# Shaping a nanobody against a Pseudomonas Ig-like domain

Target, a bacterial Ig-like domain-containing protein from Pseudomonas (possibly one domain of it): MVTSQGDDNMATSTQELKAPKIDEPSEGARVENQVRFKGAGVPGATVQITKVEDQHLVLTTLVLADGTWAGTANENLEGLITVSAFQTLNQNTSPASPHRKFTVK

Starting nanobody: EVQLQESGGGLVQAGGSLRLSCAASGSITGNVIYGWYRQAPGKQREVVAVIDNNRETQYVDSVKGRFTISRDNAKNTVYLQMNSLKPEDTAVYYCNVLEVLLRKYGEWGKGTLVTVSS

This is the structural model for those sequences.
């Protein structure tokens, strides 16, 4: 079911859920634990952030009505971290976002 | 493929409680996120609550403080305790599991109807 399609909604691809955006940590940032993530997505979706190397789940959070999401990593991270995010809405799953690299000290 | 079967719905007066159960069967590997979703007549299915491998939970604002999601990994079962029910909670409730590595949900079940009368 697609709420925004044709008469329903929107935008460009009404059947395709776009990857979420990771805004923080910024590329190349040096951050401390507990690592906070922030970004944008489709209101009502869930966002999953995983480490690229082993696909370990770092955070699940919900996209708010204003299209933003935020959350704190579910455990301490160490060293150079590469993550990617995807979002899900209803039965649709987005592609993964571009990789985000940052360092935890 | 993972199959889901919901149970526990019914008719309840406003202010009442229900406990929903969801049994997952099939092959599940790796990190998963269980969730409860609901669909009211004429509306899209929406997320209600999710729970990850570390038992971290997230809830939509309209149910925070009233609903609790939990999981029993040994039984591959997820629960939704719904307290202080309101007429606007009336919907068909579905559970599903997201296999994080595959970025794939299991097959949606038929759901279980919750009707909250005033």
């Amino acid at each position: 079911m697609v709420t925004s399609q044709g008469d329903d909604n929107m935008a460009t691809s009404t059947q395709e859920l776009k990857a979420p955006k990771i805004d923080e940590p910024s590329e190349g940032a040096r951050v401390e634990n507990q690592v906070r993530f922030k970004g944008a997505g489709v209101p009502g979706a869930t966002v999953q952030i995983t480490k690229v190397e082993d696909q370990h789940l770092v955070l699940t959070t919900l996209v708010l009505a204003d299209g933003t999401w935020a959350g704190t990593a579910n455990e301490n991270l160490e060293g150079l971290i590469t993550v990617s995010a995807f979002q899900t809405l209803n039965q649709n799953t987005s592609p993964a976002s571009p990789h985000r690299k940052f360092t935890v000290k | 493929e993972v199959q889901l079967q919901e149970s526990g719905g019914g008719l309840v007066q406003a202010g009442g409680s229900l406990r929903l159960s969801c049994a997952a069967s099939g092959s599940i590997t790796g990190n998963v996120i269980y969730g409860w979703y609901r669909q009211a007549p004429g509306k899209q299915r929406e997320v209600v609550a999710v729970i990850d491998n570390n038992r971290e939970t997230q809830y939509v604002d309209s149910v925070k403080g009233r609903f609790t999601i939990s999981r029993d990994n040994a039984k591959n079962t997820v629960y939704l305790q719904m307290n202080s029910l309101k007429p606007e909670d009336t919907a068909v409730y579905y559970c599903n599991v997201l296999e994080v590595l595959l970025r794939k949900y299991g097959e949606w079940g038929k759901g279980t109807l919750v009707t909250v009368s005033s």

The site spans threonine-rich strands and neighboring loops, where target L57, L62 and F86 offer nonpolar surface. Numbering runs sequentially along each chain, not by an antibody scheme, and all mutations are in the binder. Every structure and binding effect described here is a computer prediction, not a laboratory measurement.

## CDR2 and CDR3 across the strands

Problem: What do V50L and Q58D, both in CDR2, do to the starting design?

Solution: The calculation heavily disfavors them. Originally, V50 grazes target T46 and T60, while Q58 rests on target T61 and L62. The variant cannot be placed confidently, so the bulkier leucine, the shorter, charged aspartate or both could be responsible.

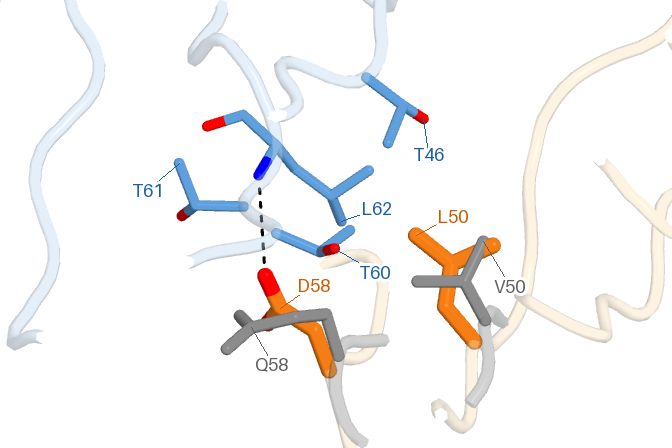
Q58D and V50L beside target T46, T60, T61 and L62, with old side chains gray, new ones orange and target residues blue. Throughout, dashed lines are the polar contacts of just the one model drawn; the description keeps to bonds found in a majority of the models.

Problem: How does the start respond to D52Y in CDR2 with V100I in CDR3?

Solution: The modelled interaction gets far weaker. D52 lies against target L57 and V100 against target F86. Both replacements add bulk, but without a reliable pose, crowding is only a guess.

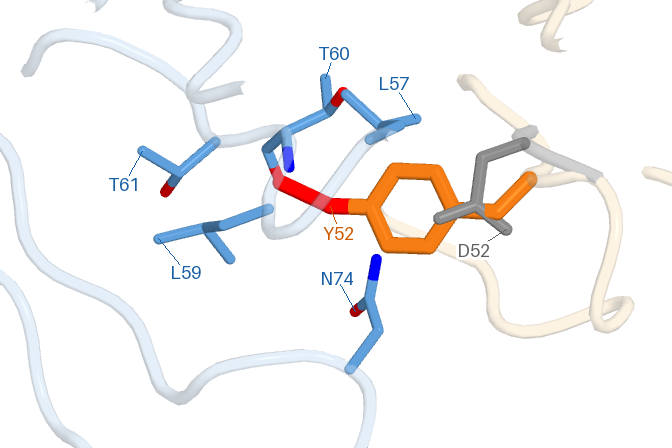
D52Y near target L57, T60 and N74.

Problem: What follows from L98Q and R103Y in CDR3?

Solution: This variant is strongly disfavored, with no dependable pose. L98 ordinarily touches target Q48, F86 and T88, while R103 meets target F86 and hydrogen-bonds through its backbone to target T93. Making one side chain polar and the other aromatic may disturb the cover around that phenylalanine.

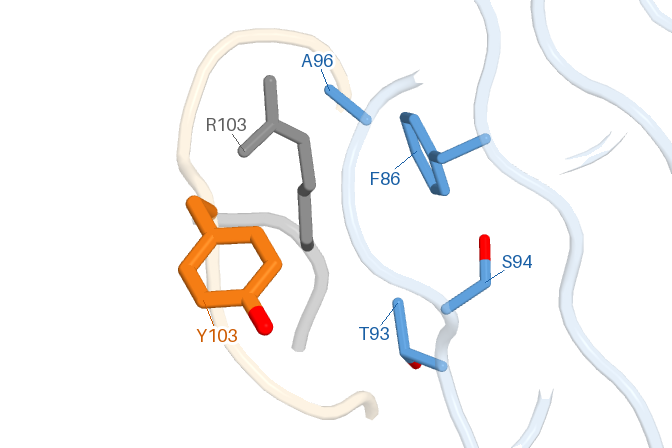
R103Y overlaid on the earlier pose, near target F86, T93, S94 and A96.

Problem: How does Y105I fare in CDR3?

Solution: It is favored by the calculation and carried forward. Isoleucine gives up tyrosine's hydrogen bond to target T88 but still leans on that residue and reaches target Q91. Binder V50 gains target L62, and binder W108 shifts from target Q91 to N90. A compact nonpolar side chain may suit the threonine's methyl group.

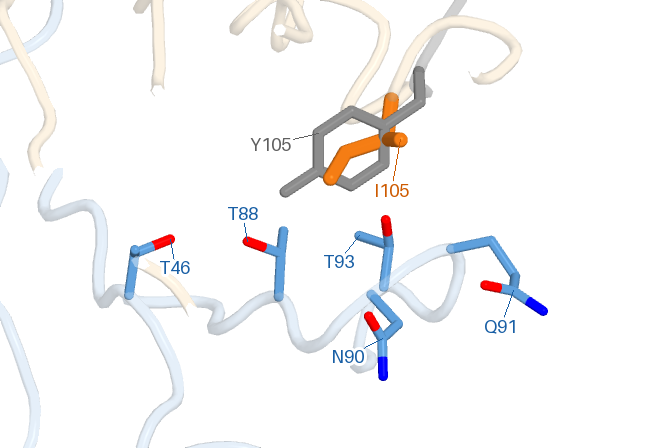
Y105I among target T88, N90, Q91 and T93.

## Around target Q55, H56 and L57

Problem: With I105 in place, what does L101S do in CDR3?

Solution: Predicted binding is essentially unchanged, and leucine stays. Either residue touches target Q55, suggesting that this polar neighbor needs no large hydrophobic partner. Gains and losses elsewhere may cancel: binder D52 picks up target L57 and N74, while binder V50 and L98 lose target L62 and T88, respectively.

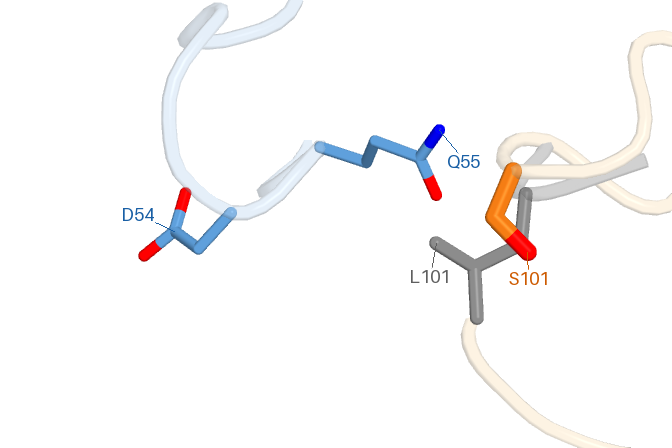
L101S beside target D54 and Q55.

Problem: What comes of I33L in CDR1?

Solution: The modelled interaction weakens. Isoleucine touches target Q48, L57 and T60; leucine keeps only the last, and binder V50 loses target L62. Because the two are isomers, shape is the likely cause, perhaps the loss of branching next to the backbone.

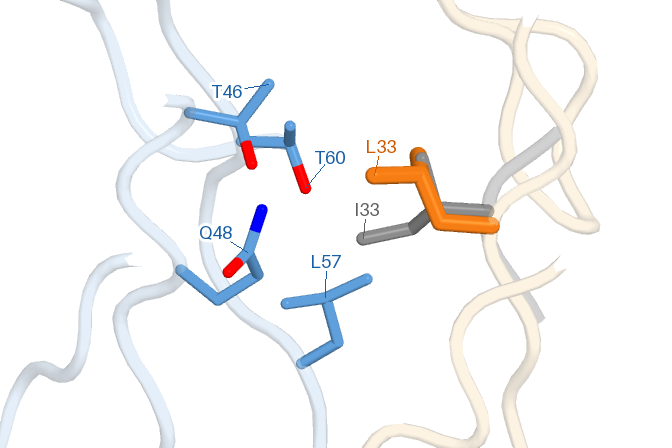
I33L with target T46, Q48, L57 and T60.

Problem: How do N31K in CDR1 and D52N compare with the best design so far?

Solution: They are sharply disfavored by the calculation. Position 31 trades contact with target L57 for a hydrogen bond to target H56. N52 settles against target L57, which D52 only brushes, and binder E56 gains target N74. These contacts do not explain the drop, though adding a positive charge and removing a negative one may matter.

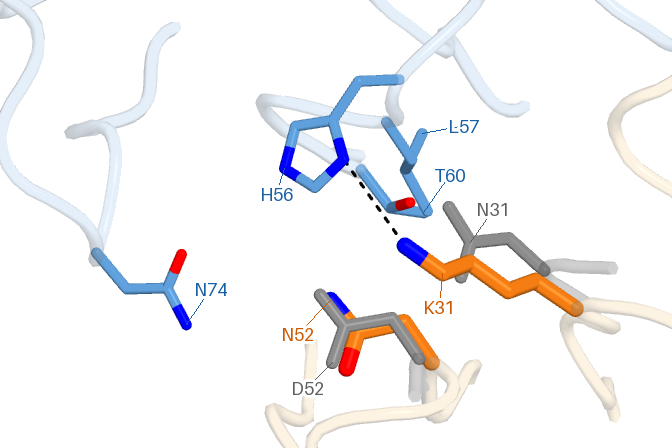
D52N and N31K near target H56, L57, T60 and N74.

## The strand face and its flanking loops

Problem: What happens when I33H joins the CDR2 mutation Y59F?

Solution: Predicted binding falls steeply, leaving no trustworthy pose. Histidine puts a polar ring where I33 meets target Q48, L57 and T60, whereas Y59, which loses its hydroxyl, only skims target L62. Histidine is the likelier cause, but is not tested alone.

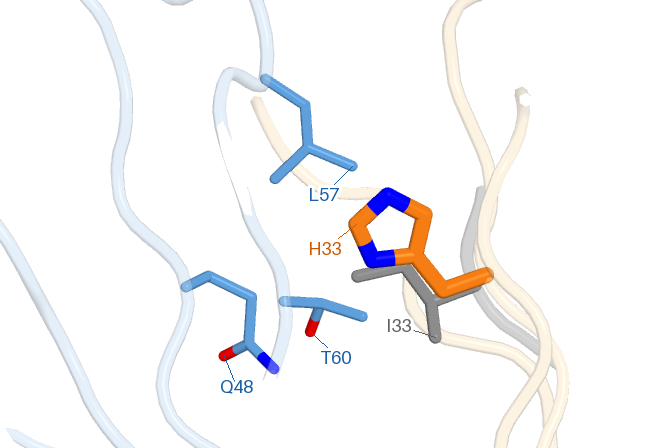
I33H superimposed on the earlier pose, with target Q48, L57 and T60.

Problem: What is the combined effect of V50Y, L98V and I105F?

Solution: A much weaker modelled interaction results. Rings replace the aliphatic side chains on target L62 (position 50) and target T88 and Q91 (position 105), while valine shortens the reach of position 98 toward target F86. Poor fit is plausible, but no credible pose is available to show it.

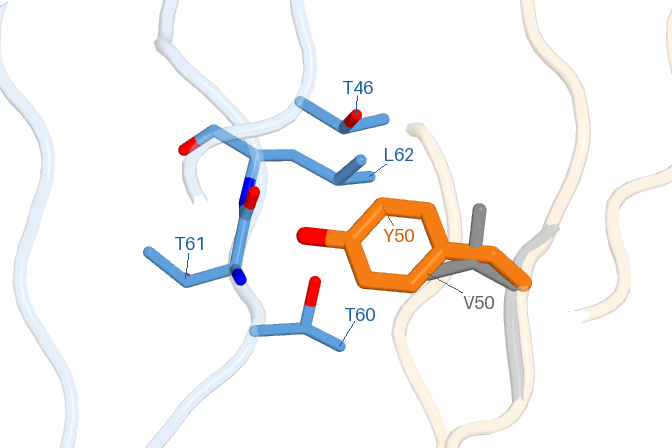
V50Y laid over the earlier pose, near target T46, T60, T61 and L62.

Problem: How does the calculation treat L98Y with R103Y?

Solution: It strongly disfavors the pair and finds no convincing placement. Both original residues touch target F86. Tyrosines can stack against phenylalanine in principle, but their rigid rings may not fit here.

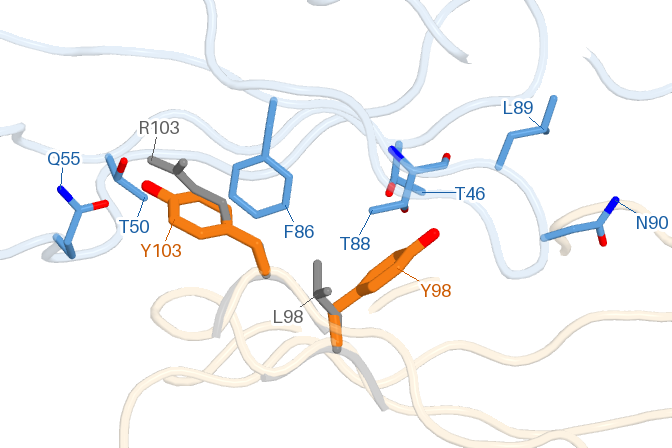
L98Y and R103Y on the earlier pose, with target T50, Q55, F86 and T88.

Problem: Where do N31L and Y59T lead?

Solution: The modelled interaction gets stronger, and both are kept. N31 touches target L57, whereas leucine covers target H56 too, plausibly a better nonpolar match. Position 59 only grazes target L62 either way. Binder R45 and D52 gain hydrogen bonds to target N90 and N74, respectively, while binder V50 and V100 lose target L62 and L57. Neither mutation can take sole credit.

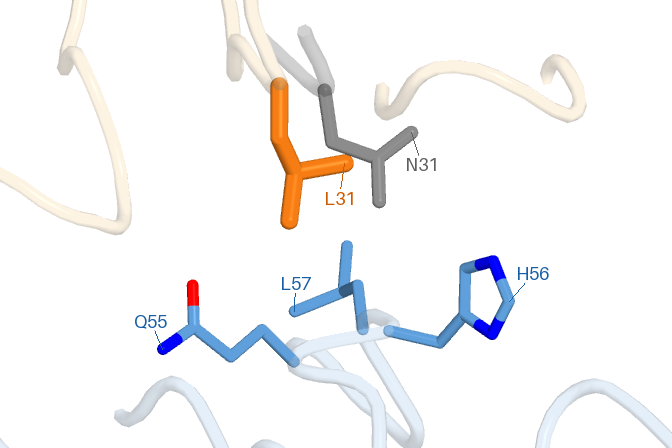
N31L next to target Q55, H56 and L57.

Problem: What do Q58H and I105N do to this design?

Solution: The variant is heavily disfavored by the calculation. Histidine retains target T61 and L62 and adds a hydrogen bond to the backbone of target T60. However, asparagine scarcely reaches isoleucine's partners, target T88 and Q91, and binder R45 loses its bond to target N90. Lost nonpolar contact may contribute, as may the ring at 58.

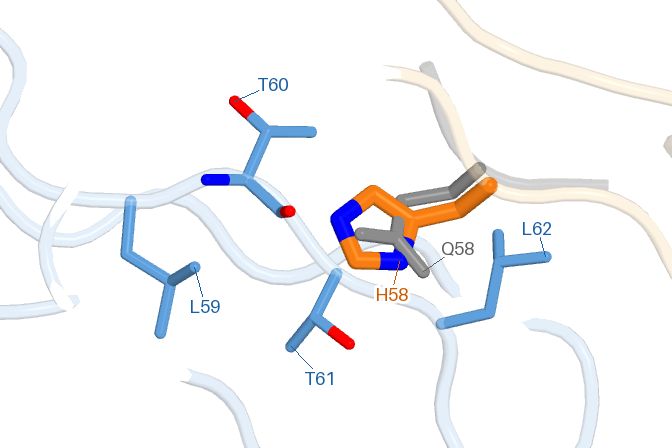
Q58H along target L59, T60, T61 and L62.

Problem: How do I33V, L98Y and V100E fare together?

Solution: The modelled interaction becomes far weaker, and the pose changes. Position 33 moves from target Q48, L57 and T60 to T60, T61 and L62. Y98 hydrogen-bonds to target Q48 and E100 meets target L57, but both positions abandon target F86. That ring probably prefers the original aliphatic partners.

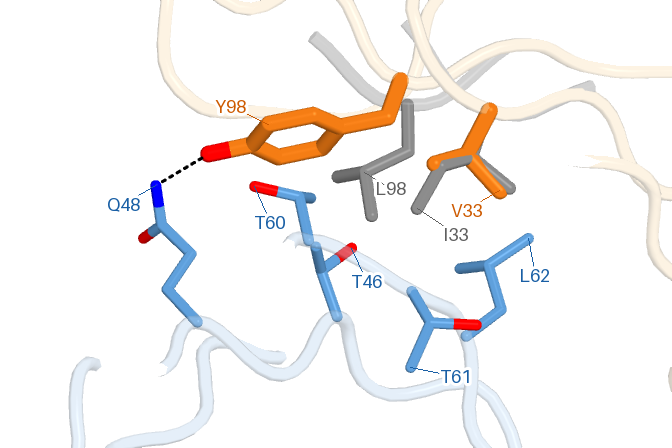
L98Y and I33V, with the old binder laid onto the new pose, near target T46, Q48, T60, T61 and L62.

## CDR1 and CDR2, from target H56 to N74

Problem: What results from L31I with E56K in CDR2?

Solution: The calculation favors the pair, which enters the best design so far. Isoleucine keeps leucine's contacts with target H56 and L57. E56 hardly reaches target N74, but lysine hydrogen-bonds to it and to the backbone of target T72. Its length and donor group offer a likely explanation, although the mutations are not separated.

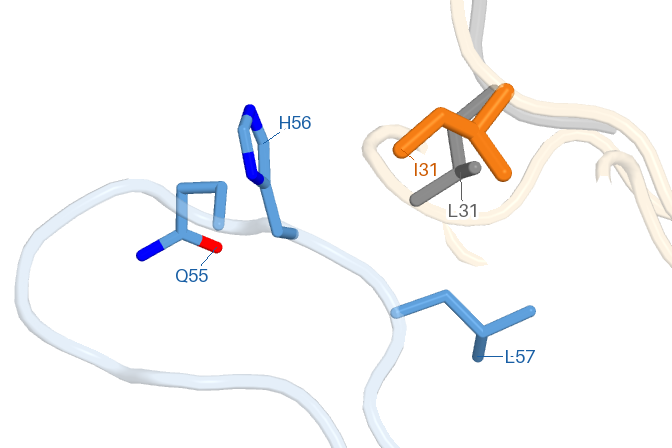
L31I beside target Q55, H56 and L57.

Problem: What does I31N do on its own?

Solution: It weakens the modelled interaction. Asparagine holds target L57 but loses target H56. This isolated change supports the idea that a nonpolar side chain better covers the adjacent ring and leucine.

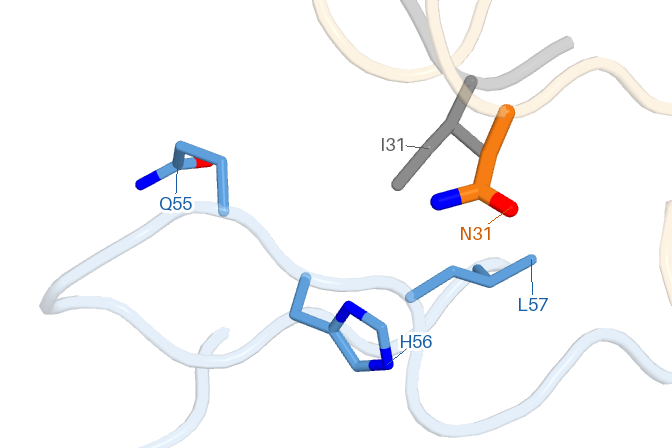
I31N facing target Q55, H56 and L57.

Problem: How does Q58W perform?

Solution: Tryptophan is strongly disfavored by the calculation. It touches target T61 and L62 just as glutamine does, so the contacts leave the result unexplained. Since the aspartate and histidine variants also fare poorly, this position may need glutamine's flexible, neutral reach.

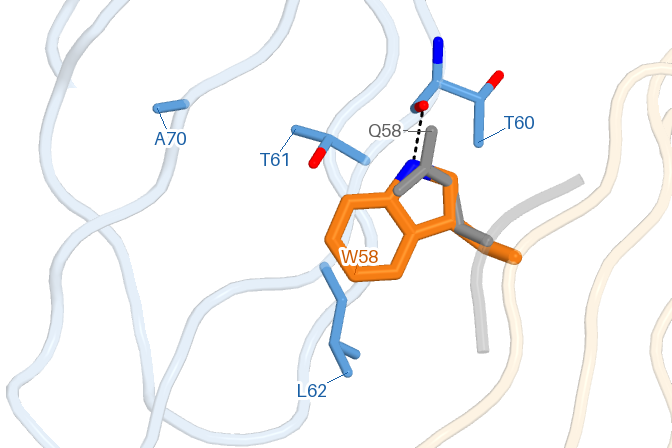
Q58W near target T60, T61, L62 and A70.

Problem: What is the effect of I33V with N54V and T59Y in CDR2?

Solution: The modelled interaction strengthens, and all three are kept. V54 rests against target N74, which asparagine only brushes. Position 59 remains marginal beside target L62, though binder V50 regains that contact. V33 loses target Q48 and only skims target L57 and T60, yet preserves the branching near the backbone that I33L removes. Individual contributions remain unresolved.

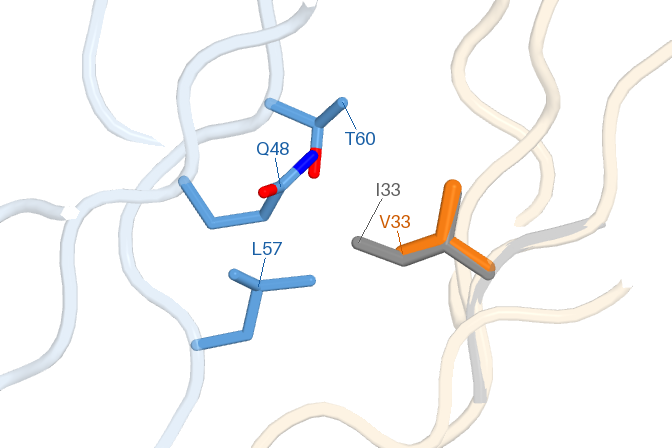
I33V with target Q48, L57 and T60.

## The whole interface

That last variant is the best overall, with far stronger predicted binding than the start. It carries N31I, I33V, N54V, E56K and Y105I.

Final nanobody: EVQLQESGGGLVQAGGSLRLSCAASGSITGIVVYGWYRQAPGKQREVVAVIDNVRKTQYVDSVKGRFTISRDNAKNTVYLQMNSLKPEDTAVYYCNVLEVLLRKIGEWGKGTLVTVSS

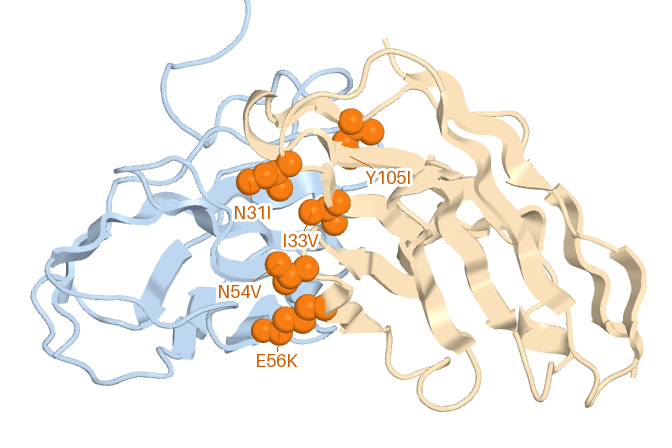
The final complex, with the target pale blue, the binder pale orange and side chains that differ from the start as orange spheres.

The predictions favor aliphatic side chains across much of this interface: binder I31 on target L57, binder V47 and V50 on target L62, binder L98 and V100 on target F86, and binder I105 on target T88. They also favor keeping binder Q58 over target T61 and L62, and binder R103 beside target F86. Around target N74, the preferred design combines hydrogen bonds from binder D52 and K56 with a small nonpolar residue at 54. Binder position 33 appears to suit isoleucine or valine, while 101 tolerates serine.

Single mutations argue against asparagine at 31, leucine at 33 and tryptophan at 58, and for isoleucine over tyrosine at 105. Combined mutations warn, less specifically, against rings at 33, 50, 52, 98 and 103 and new charges at 31, 58 and 100. In these models, an added hydrogen bond does not by itself ensure stronger binding.